Reshaping a nanobody against an IS3 family transposase

The target is an IS3 family transposase from Treponema, possibly just one domain of it, and the binder is a nanobody of 116 residues. Every structure here is computed, and every statement about binding comes from a prediction of the interface rather than a measurement.

The target sequence: MLNREFVATTFLSKLVTDISYFKVKDGWLYLSPILDLYNREIVAYACSRHVDAKLAVDTVTHRAEKYSLEGVLLHSDQGGTYTSHAYREKLTELGMIQSMSRRGNCWDNACIENFFGTIKCESGYYDTLENGLLTYKQMEELIGKYIEFFNNERIQKKLGWKSPVDFRTQVA

The starting nanobody: EVQLVESGGGQVETGGSLRLSCQASGSTFSVRPIAWFRQRPGKEREFVATISRSGIFITYGSSVKGRFTISRDNAKSTVYLQMNSLKPEDTAVYYCYALRRGRESWGQGTQVTVSS

Computed backbone of the complex, before any changes:
């Protein structure tokens, strides 16, 4: 059975979020992106040295500063970050619809997991593990450059060999 | 509108090398990423490699990773595909591709033939 819950037909209607980590010189960088299921675009992200509710709240806040998110579905796993009072309260304040994976069911997040794999392979992150770790600030800068490339330049077969931004802007 | 012209195709023995060029005409070459695709006999076009407009980010198709290298020279408005360790399966027409404001631009293609 195809999972129709993760098929979006319009931009900014169904979003997914998760957190991944990157090794840096003095510890870890945690990346919290929000991915739009319509065109696979990263519509917001935040980085932090800490995995906590603040990271997730900051991420959604960054997007809400630019556009209304009322009625927009935001999907995550059942991690402690996404079950926190602060996160749930923020989504309610913004009028968003919270969705979470069923316990023990991880394929609901496949699109964002693919993004984490892609950024790690293509940004040169794995080379830094072999050849010398980046500082937190250097890694943050690399992530930002990669997300700009991913959204605006990286063509994808699923998008008819268009970038995420080109895919959504081609419609008259 | 950008026009793309491929060159450098030809016949080569298995294990050999070729270097393809994609020259762009028009004012927008350095603004856009460029990709290589190929079409093997009887098959649909398949992705080979892409390079960002700055040259910093590169992606390869799984069948060519490790054997092909994509690069660009923005001063010459040219993208290159260095193809090493060529196999008969690499026989195809090779196309360069650019997307501009939602419109696809394809070159006319250059034939690569790899003999046994």
């Amino acid at each position: 059975m195809l999972n129709r819950e993760f098929v979006a037909t319009t931009f900014l209607s169904k979003l997914v979020t998760d957190i991944s980590y990157f090794k840096v010189k003095d510890g870890w960088l945690y990346l919290s992106p929000i991915l739009d299921l319509y065109n696979r675009e990263i519509v917001a992200y935040a980085c932090s040295r800490h995995v906590d509710a603040k990271l997730a709240v900051d991420t959604v806040t960054h997007r809400a500063e630019k556009y209304s998110l009322e009625g927009v579905l935001l999907h995550s796993d059942q991690g402690g970050t996404y079950t926190s009072h602060a996160y749930r309260e923020k989504l309610t304040e913004l009028g968003m619809i919270q969705s979470m994976s069923r316990r023990g069911n991880c394929w609901d997040n496949a699109c964002i997991e693919n993004f984490f794999g892609t950024i790690k392979c293509e940004s040169g992150y794995y080379d830094t593990l072999e050849n010398g770790l980046l500082t937190y600030k250097q890694m943050e800068e690399l992530i930002g450059k990669y997300i700009e490339f991913f959204n605006n330049e990286r063509i994808q077969k699923k998008l008819g060999w268009k970038s995420p931004v080109d895919f959504r802007t081609q419609v008259a | 509108e950008v026009q793309l012209v491929e060159s450098g195709g030809g016949q080569v023995e298995t294990g050999g090398s070729l270097r393809l060029s994609c020259q762009a005409s028009g004012s927008t070459f350095s603004v856009r990423p460029i990709a290589w695709f190929r079409q093997r006999p009887g098959k649909e076009r398949e992705f080979v490699a892409t390079i960002s407009r700055s040259g910093i980010f590169i992606t390869y198709g799984s069948s060519v990773k490790g054997r092909f290298t994509i690069s660009r020279d923005n001063a010459k408005s040219t993208v290159y595909l260095q193809m090493n360790s060529l196999k008969p399966e690499d026989t195809a027409v090779y196309y360069c591709y650019a997307l501009r404001r939602g419109r696809e631009s394809w070159g006319q293609g250059t034939q690569v033939t790899v003999s046994s």

Residues are numbered sequentially along each chain, with no antibody numbering scheme. In the starting model, the binder's CDR2 lies against a helical part of the target. Phe57 nestles among the target's Ser123, Leu142, Lys145, Tyr146 and Phe149, while Thr59 hydrogen-bonds to Glu122 and Arg53 forms a salt bridge with Glu153.

Nearby, a target loop carrying Ile155 and Trp161 meets the binder's framework residues Phe37 and Phe47, along with Tyr97 of CDR3. The rest of CDR3 reaches toward the target's Lys162 and Asp166. Each design below modifies the best one so far, the incumbent, and is compared with it.

Design 1. The binder's Phe57 goes to Lys, Thr59 to Arg and Tyr97 to Leu. Phe57 fills the helical site, Thr59 bonds to the target's Glu122, and Tyr97 rests on Ile155 while hydrogen-bonding to the backbone of Trp161. After these changes, the predicted affinity for the target is far lower. The model cannot place the binder reliably. Losing two aromatic rings and putting a charge into a largely hydrophobic site are plausible causes, but their effects cannot be separated.

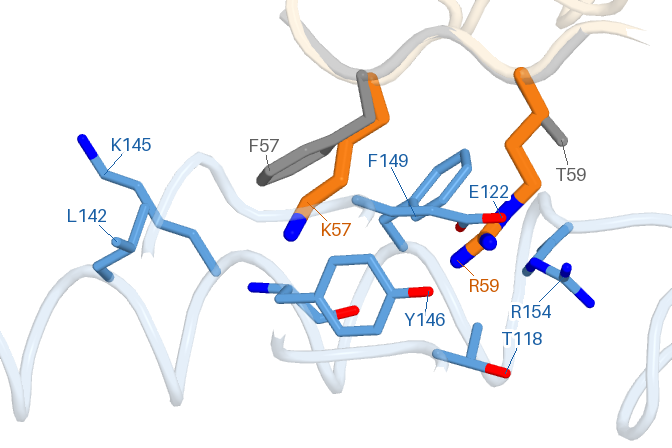
Phe57 to Lys and Thr59 to Arg, laid onto the earlier pose near the target's Glu122, Tyr146 and Phe149, with old side chains gray, new ones orange and target residues blue. Throughout, dashed lines are the polar contacts of just the one model drawn; some don't hold up in repeat predictions, and the text doesn't count them.

Design 2. Pro33 to Arg changes a CDR1 residue that touches the target's Glu153. Introducing it sharply decreases the predicted affinity, and no dependable pose emerges. Arginine beside a glutamate looks attractive on paper, but a salt bridge needs room and the right geometry. This position may be too cramped for such a long side chain.

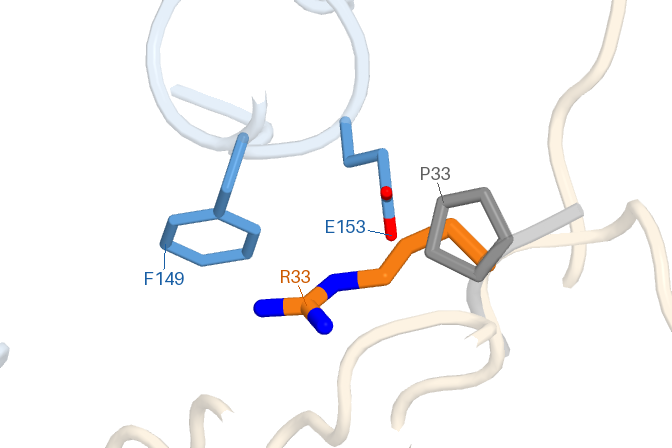
Pro33 to Arg, with the target's Phe149 and Glu153.

Design 3. Phe57 goes to Met, Thr59 to Arg and Tyr97 to Phe, altering the contacts with the target's helical site, Glu122 and the Ile155 loop, respectively. The set is predicted to render the binder much less potent than the incumbent. Its placement is again uncertain. Methionine is hydrophobic but lacks a flat ring, and phenylalanine lacks tyrosine's hydroxyl. Arg59, shared with design 1, is also a suspect, though it is never tested alone.

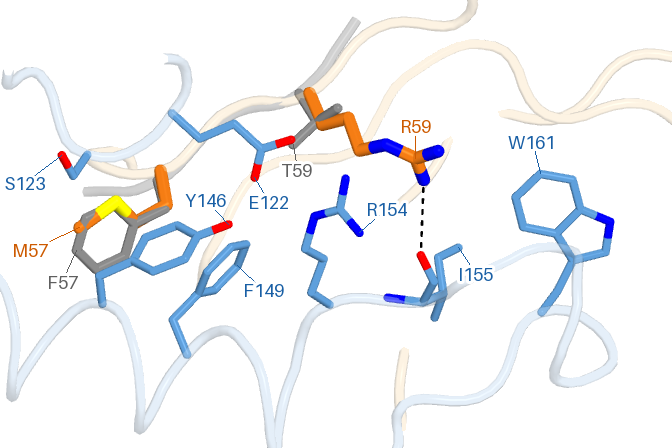
Phe57 to Met and Thr59 to Arg, with target residues including Glu122, Tyr146, Phe149 and Arg154.

Design 4. Thr28 goes to Ile, Ser52 to Glu and Leu99 to Ser. Thr28 has no regular partner, Ser52 sits against the target's Phe149, and Leu99 touches Lys162 and Asp166. With these changes, the computed affinity is much lower. There is no trustworthy pose to inspect, but a new acid near the target's Glu153 and the loss of leucine's bulk could each contribute.

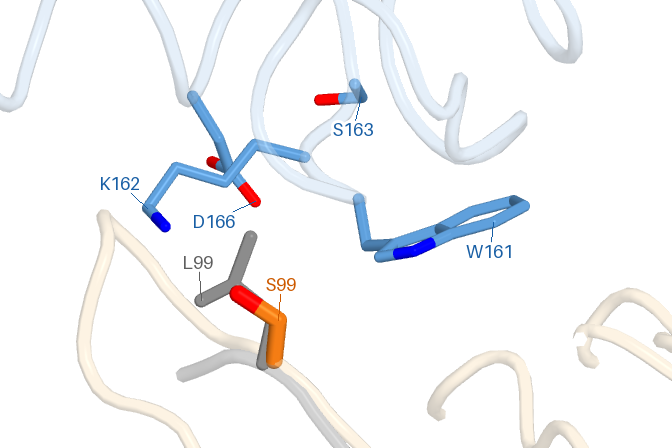
Leu99 to Ser, with the target's Trp161, Lys162, Ser163 and Asp166.

Design 5. Glu104 to Pro replaces the CDR3 residue that forms a salt bridge with the target's Lys162. Introducing it increases the predicted affinity, and this design becomes the incumbent. Pro104 only grazes Lys162, and the binder's Leu99 loses touch with Asp166, so the contacts do not explain the gain. Proline may hold the loop in a useful shape, and an exposed salt bridge is often worth little.

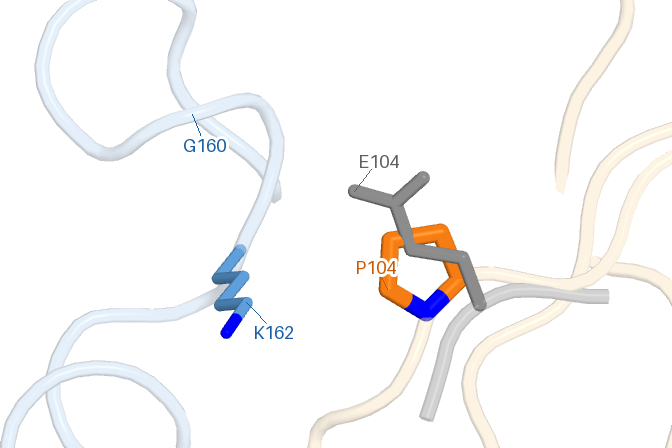
Glu104 to Pro, with the target's Gly160 and Lys162.

Design 6. Phe57 to Asn puts a small amide in place of the ring lying among the target's Leu142, Tyr146, Phe149 and their neighbors. This is expected to make the binder far less potent, and the model finds no convincing placement. Here the loss belongs to position 57 alone. Asparagine probably cannot supply the broad nonpolar surface that suits this site.

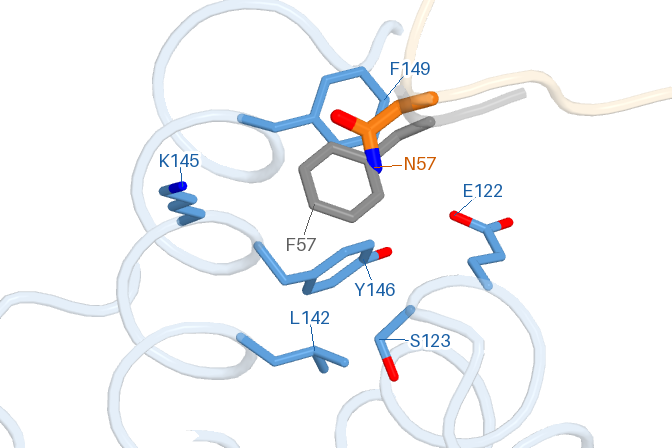
Phe57 to Asn, with target residues including Ser123, Leu142, Tyr146 and Phe149.

Design 7. Ile56 goes to Leu, Ile58 to Ala and Arg101 to Asn. Neither isoleucine has a steady target contact, while Arg101 in the incumbent touches the target's Val171. After these changes, the modelled affinity is higher, and all three carry forward. Leu56 now leans on the target's Lys145, Ala58 brushes Glu122, and Asn101 has no consistent partner. The changes flanking Phe57 may help CDR2 settle, but no single one can take the credit.

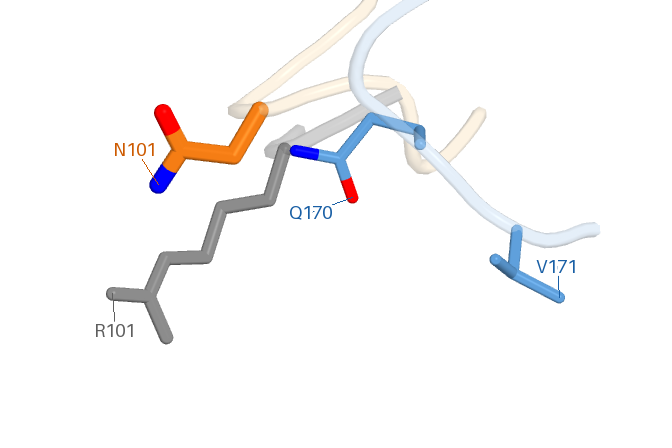
Arg101 to Asn, with the target's Gln170 and Val171.

Design 8. Tyr97 to Ala removes the ring that rests on the target's Ile155 and the hydroxyl that bonds to the Trp161 backbone. Introducing it leaves the predicted affinity about unchanged, so the incumbent stays. Ala97 makes no steady contact, but the binder's Pro33 and Leu99 both pick up Ile155. Meanwhile Phe37 loses Ile155, Pro33 loses Glu153 and Leu56 loses Lys145. The rearrangement around Ile155 may compensate for the missing ring.

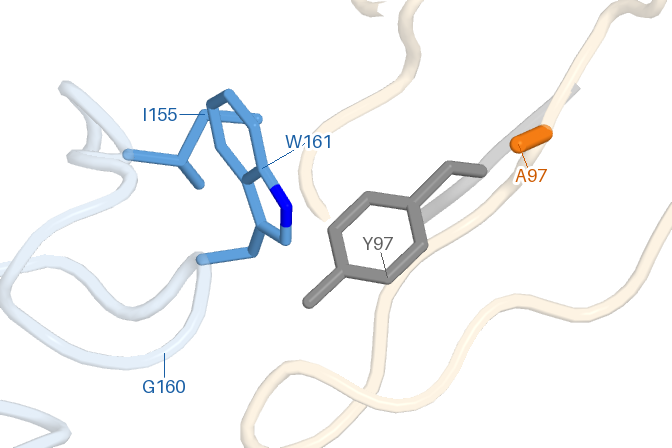
Tyr97 to Ala, with the target's Ile155, Gly160 and Trp161.

Design 9. Ser52 goes to Ile, Leu56 to Lys and Tyr97 to Arg. The old residues touch the target's Phe149, Lys145 and Ile155 loop, respectively. The combination may render the binder far less potent, according to the prediction, which offers no reliable pose. Each change has a possible cost: crowding at Phe149, repulsion from Lys145, and a charge beside a hydrophobic patch.

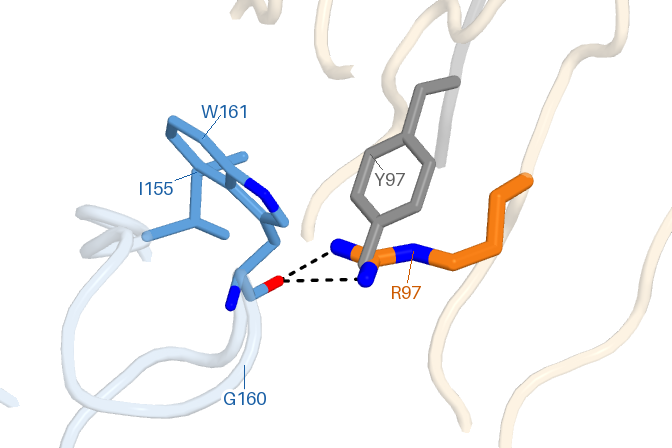
Tyr97 to Arg, with the target's Ile155, Gly160 and Trp161.

Design 10. Phe29 goes to Ser, Pro33 to Ser and Arg100 to Leu. Of these, only Pro33 has a regular target contact, with Glu153. After the changes, the predicted affinity is higher, making this the new incumbent. Ser33 hydrogen-bonds to the Glu153 backbone, while Ser29 and Leu100 have no steady partners. The binder's Arg32 gains a salt bridge with the target's Asp166, although Arg53 loses its bridge to Glu153 and Leu56 leaves Lys145. A better seated CDR1 is a reasonable explanation for the group's gain.

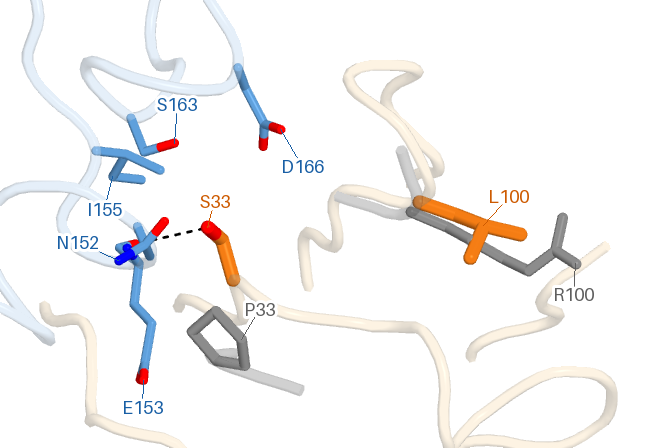
Pro33 to Ser and Arg100 to Leu, with target residues including Glu153, Ile155 and Asp166.

Design 11. Arg32 to His replaces the binder's side of that new salt bridge with Asp166. Introducing it leaves the computed affinity essentially the same, and the incumbent keeps Arg32. His32 lies against Asp166 and hydrogen-bonds to it, suggesting that a polar partner can serve here without a full positive charge.

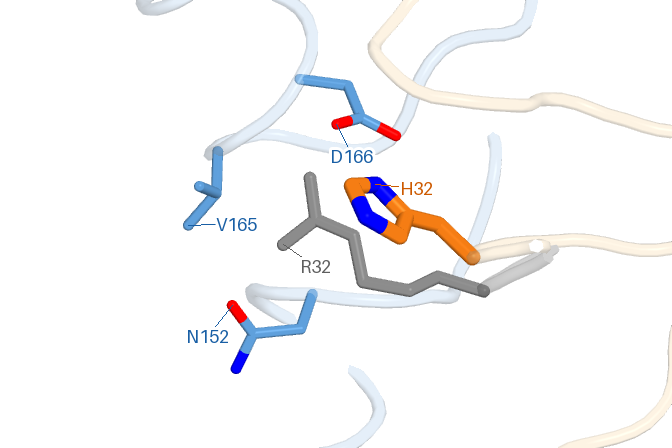
Arg32 to His, with the target's Asn152, Val165 and Asp166.

Design 12. Tyr97 to Ser again takes the ring away from the target's Ile155 and Trp161. This is predicted to render the binder less potent than the incumbent. Ser97 has no lasting contact, and the binder's Leu99 loses Lys162. Unlike in design 8, no neighbors gain contact with Ile155, which may explain the different result. Serine is also more polar than alanine, but the incumbent has changed too, so the comparison is imperfect.

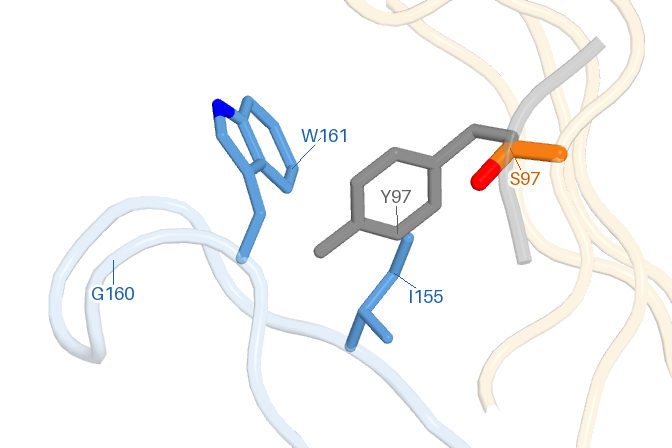
Tyr97 to Ser, with the target's Ile155, Gly160 and Trp161.

Design 13. Ser33 goes to Tyr, Phe57 to Tyr and Gly102 to Met. Ser33 bonds to the target's Glu153 backbone, Phe57 occupies the helical site, and the Gly102 backbone hydrogen-bonds to Lys162. After these changes, the predicted affinity is far lower, and the binder's position is unresolved. All three add bulk at points of contact, so crowding is plausible. It would echo the result with Arg33.

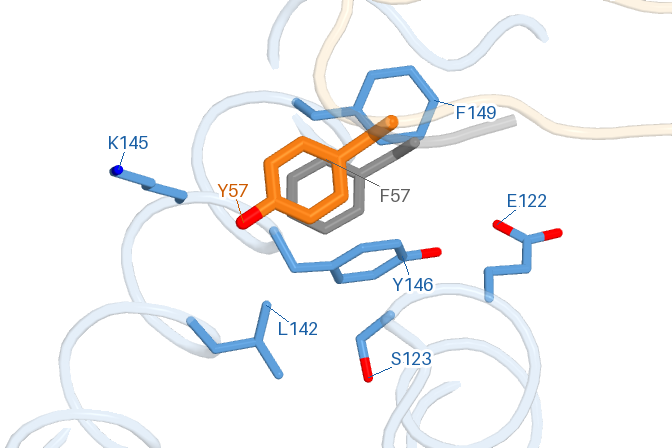
Phe57 to Tyr, with target residues including Ser123, Leu142, Tyr146 and Phe149.

Design 14. Phe57 goes to His, Thr59 to Ser and Tyr97 to Asp. The two rings contact the target's helical site and Ile155 loop, and Thr59 by now bonds to both Glu122 and Arg154. Introducing the set greatly decreases the modelled affinity. Ser59 keeps both hydrogen bonds, but His57 misses Ser123 and Leu142, and Asp97 has no steady partner. Elsewhere, Ser33 gains a bond to Glu153 and Leu99 trades Lys162 for Ile155, while Phe37 and Arg53 lose packing contacts. More polar residues at both hydrophobic patches seem the likeliest cause.

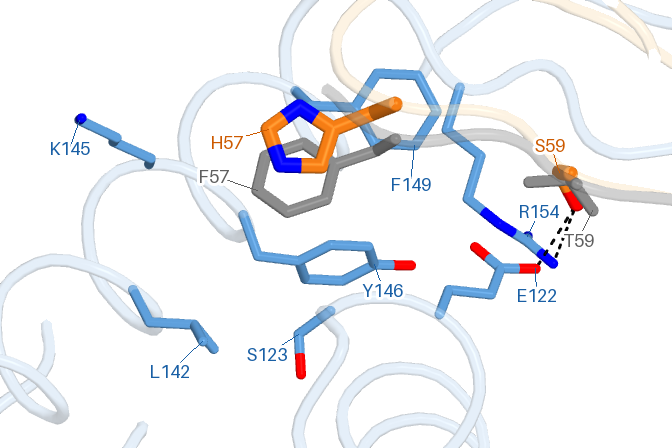
Phe57 to His and Thr59 to Ser, with target residues including Glu122, Tyr146, Phe149 and Arg154.

Design 15. Thr28 to Ile, Ser52 to Glu and Leu99 to Ser return on the current incumbent. Thr28 is still without a partner, Ser52 touches the target's Phe149, and Leu99 touches Lys162. The trio is expected to make the binder less potent, though the drop is smaller than in design 4. Ile28 contacts nothing steadily, and Glu52 stays on Phe149 but sits close to the like-charged Glu153. Ser99 bonds to the target's Asp166, and Arg53 regains its salt bridge. Repulsion and lost leucine packing may outweigh those gains.

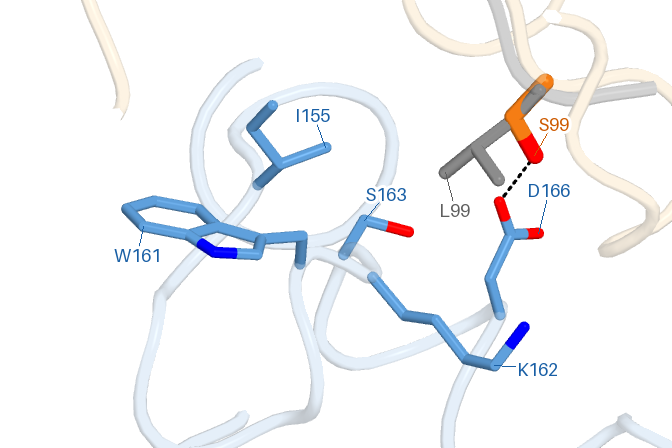
Leu99 to Ser, with target residues including Trp161, Lys162 and Asp166.

Design 16. Ser33 goes to Ile, Phe57 to Tyr and Leu99 to Val, changing the partners of the target's Glu153 backbone, helical site and Lys162. After these changes, the computed affinity is much lower. Ile33 has no steady contact, and Val99 only skims Asp166. Tyr57 bonds to the Tyr146 backbone but loses Leu142 and Lys145. The binder's Tyr97 gains packing against Trp161, while Arg53 and Thr59 give up contacts. The added hydroxyl may shift CDR2, though the other changes could matter as much.

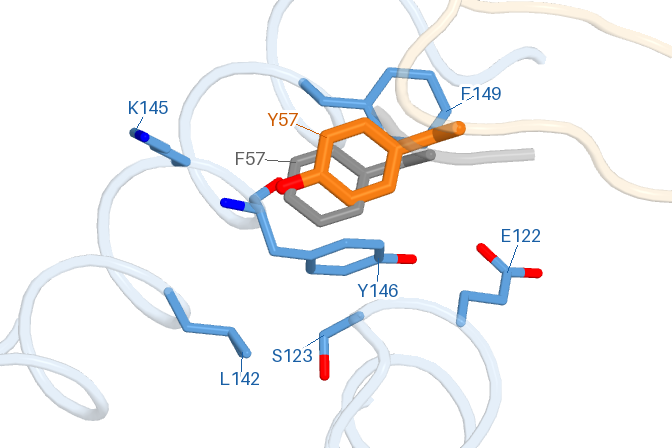
Phe57 to Tyr, with target residues including Leu142, Lys145, Tyr146 and Phe149.

The best overall is design 10, which has a confidently modelled interface and is predicted to bind far better than the start. It carries Phe29 to Ser, Pro33 to Ser, Ile56 to Leu, Ile58 to Ala, Arg100 to Leu, Arg101 to Asn and Glu104 to Pro. In its final model, Asn101 rests against the target's Val171.

Its sequence: EVQLVESGGGQVETGGSLRLSCQASGSTSSVRSIAWFRQRPGKEREFVATISRSGLFATYGSSVKGRFTISRDNAKSTVYLQMNSLKPEDTAVYYCYALLNGRPSWGQGTQVTVSS

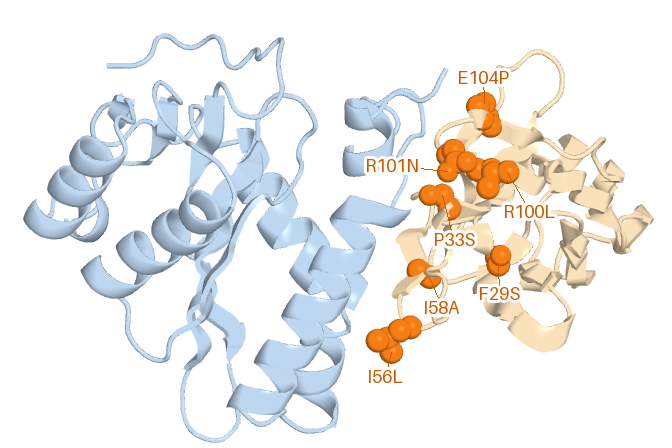
The whole final complex, with the target pale blue, the binder pale orange and side chains that differ from the start shown as orange spheres.

What does this target want from a binder? The predictions favor covering two hydrophobic patches. The helical site around the target's Leu142, Tyr146 and Phe149 suits phenylalanine at binder position 57. Every design replacing it fares far worse, although only asparagine is tested alone. The target's Ile155 and Trp161 suit the binder's Phe37, Phe47 and Tyr97. The phenylalanines are never varied, and Tyr97 is the safer choice even though alanine is tolerated in one setting.

Around these patches, the predictions favor small polar residues on the binder: Ser33 at the target's Glu153 backbone, Ser52 beside Phe149, and Thr59 at Glu122 and Arg154. Arginine or histidine at 32 can pair with Asp166. In CDR3, Leu99 and the Gly102 backbone meet Lys162, and proline at 104 is preferred to a salt-bridging glutamate.

The models argue against bulk at 33 and a small polar residue at 57 or 97. On weaker evidence from combined changes, they also disfavor an acid at 52, arginine at 59, and charge in either hydrophobic patch.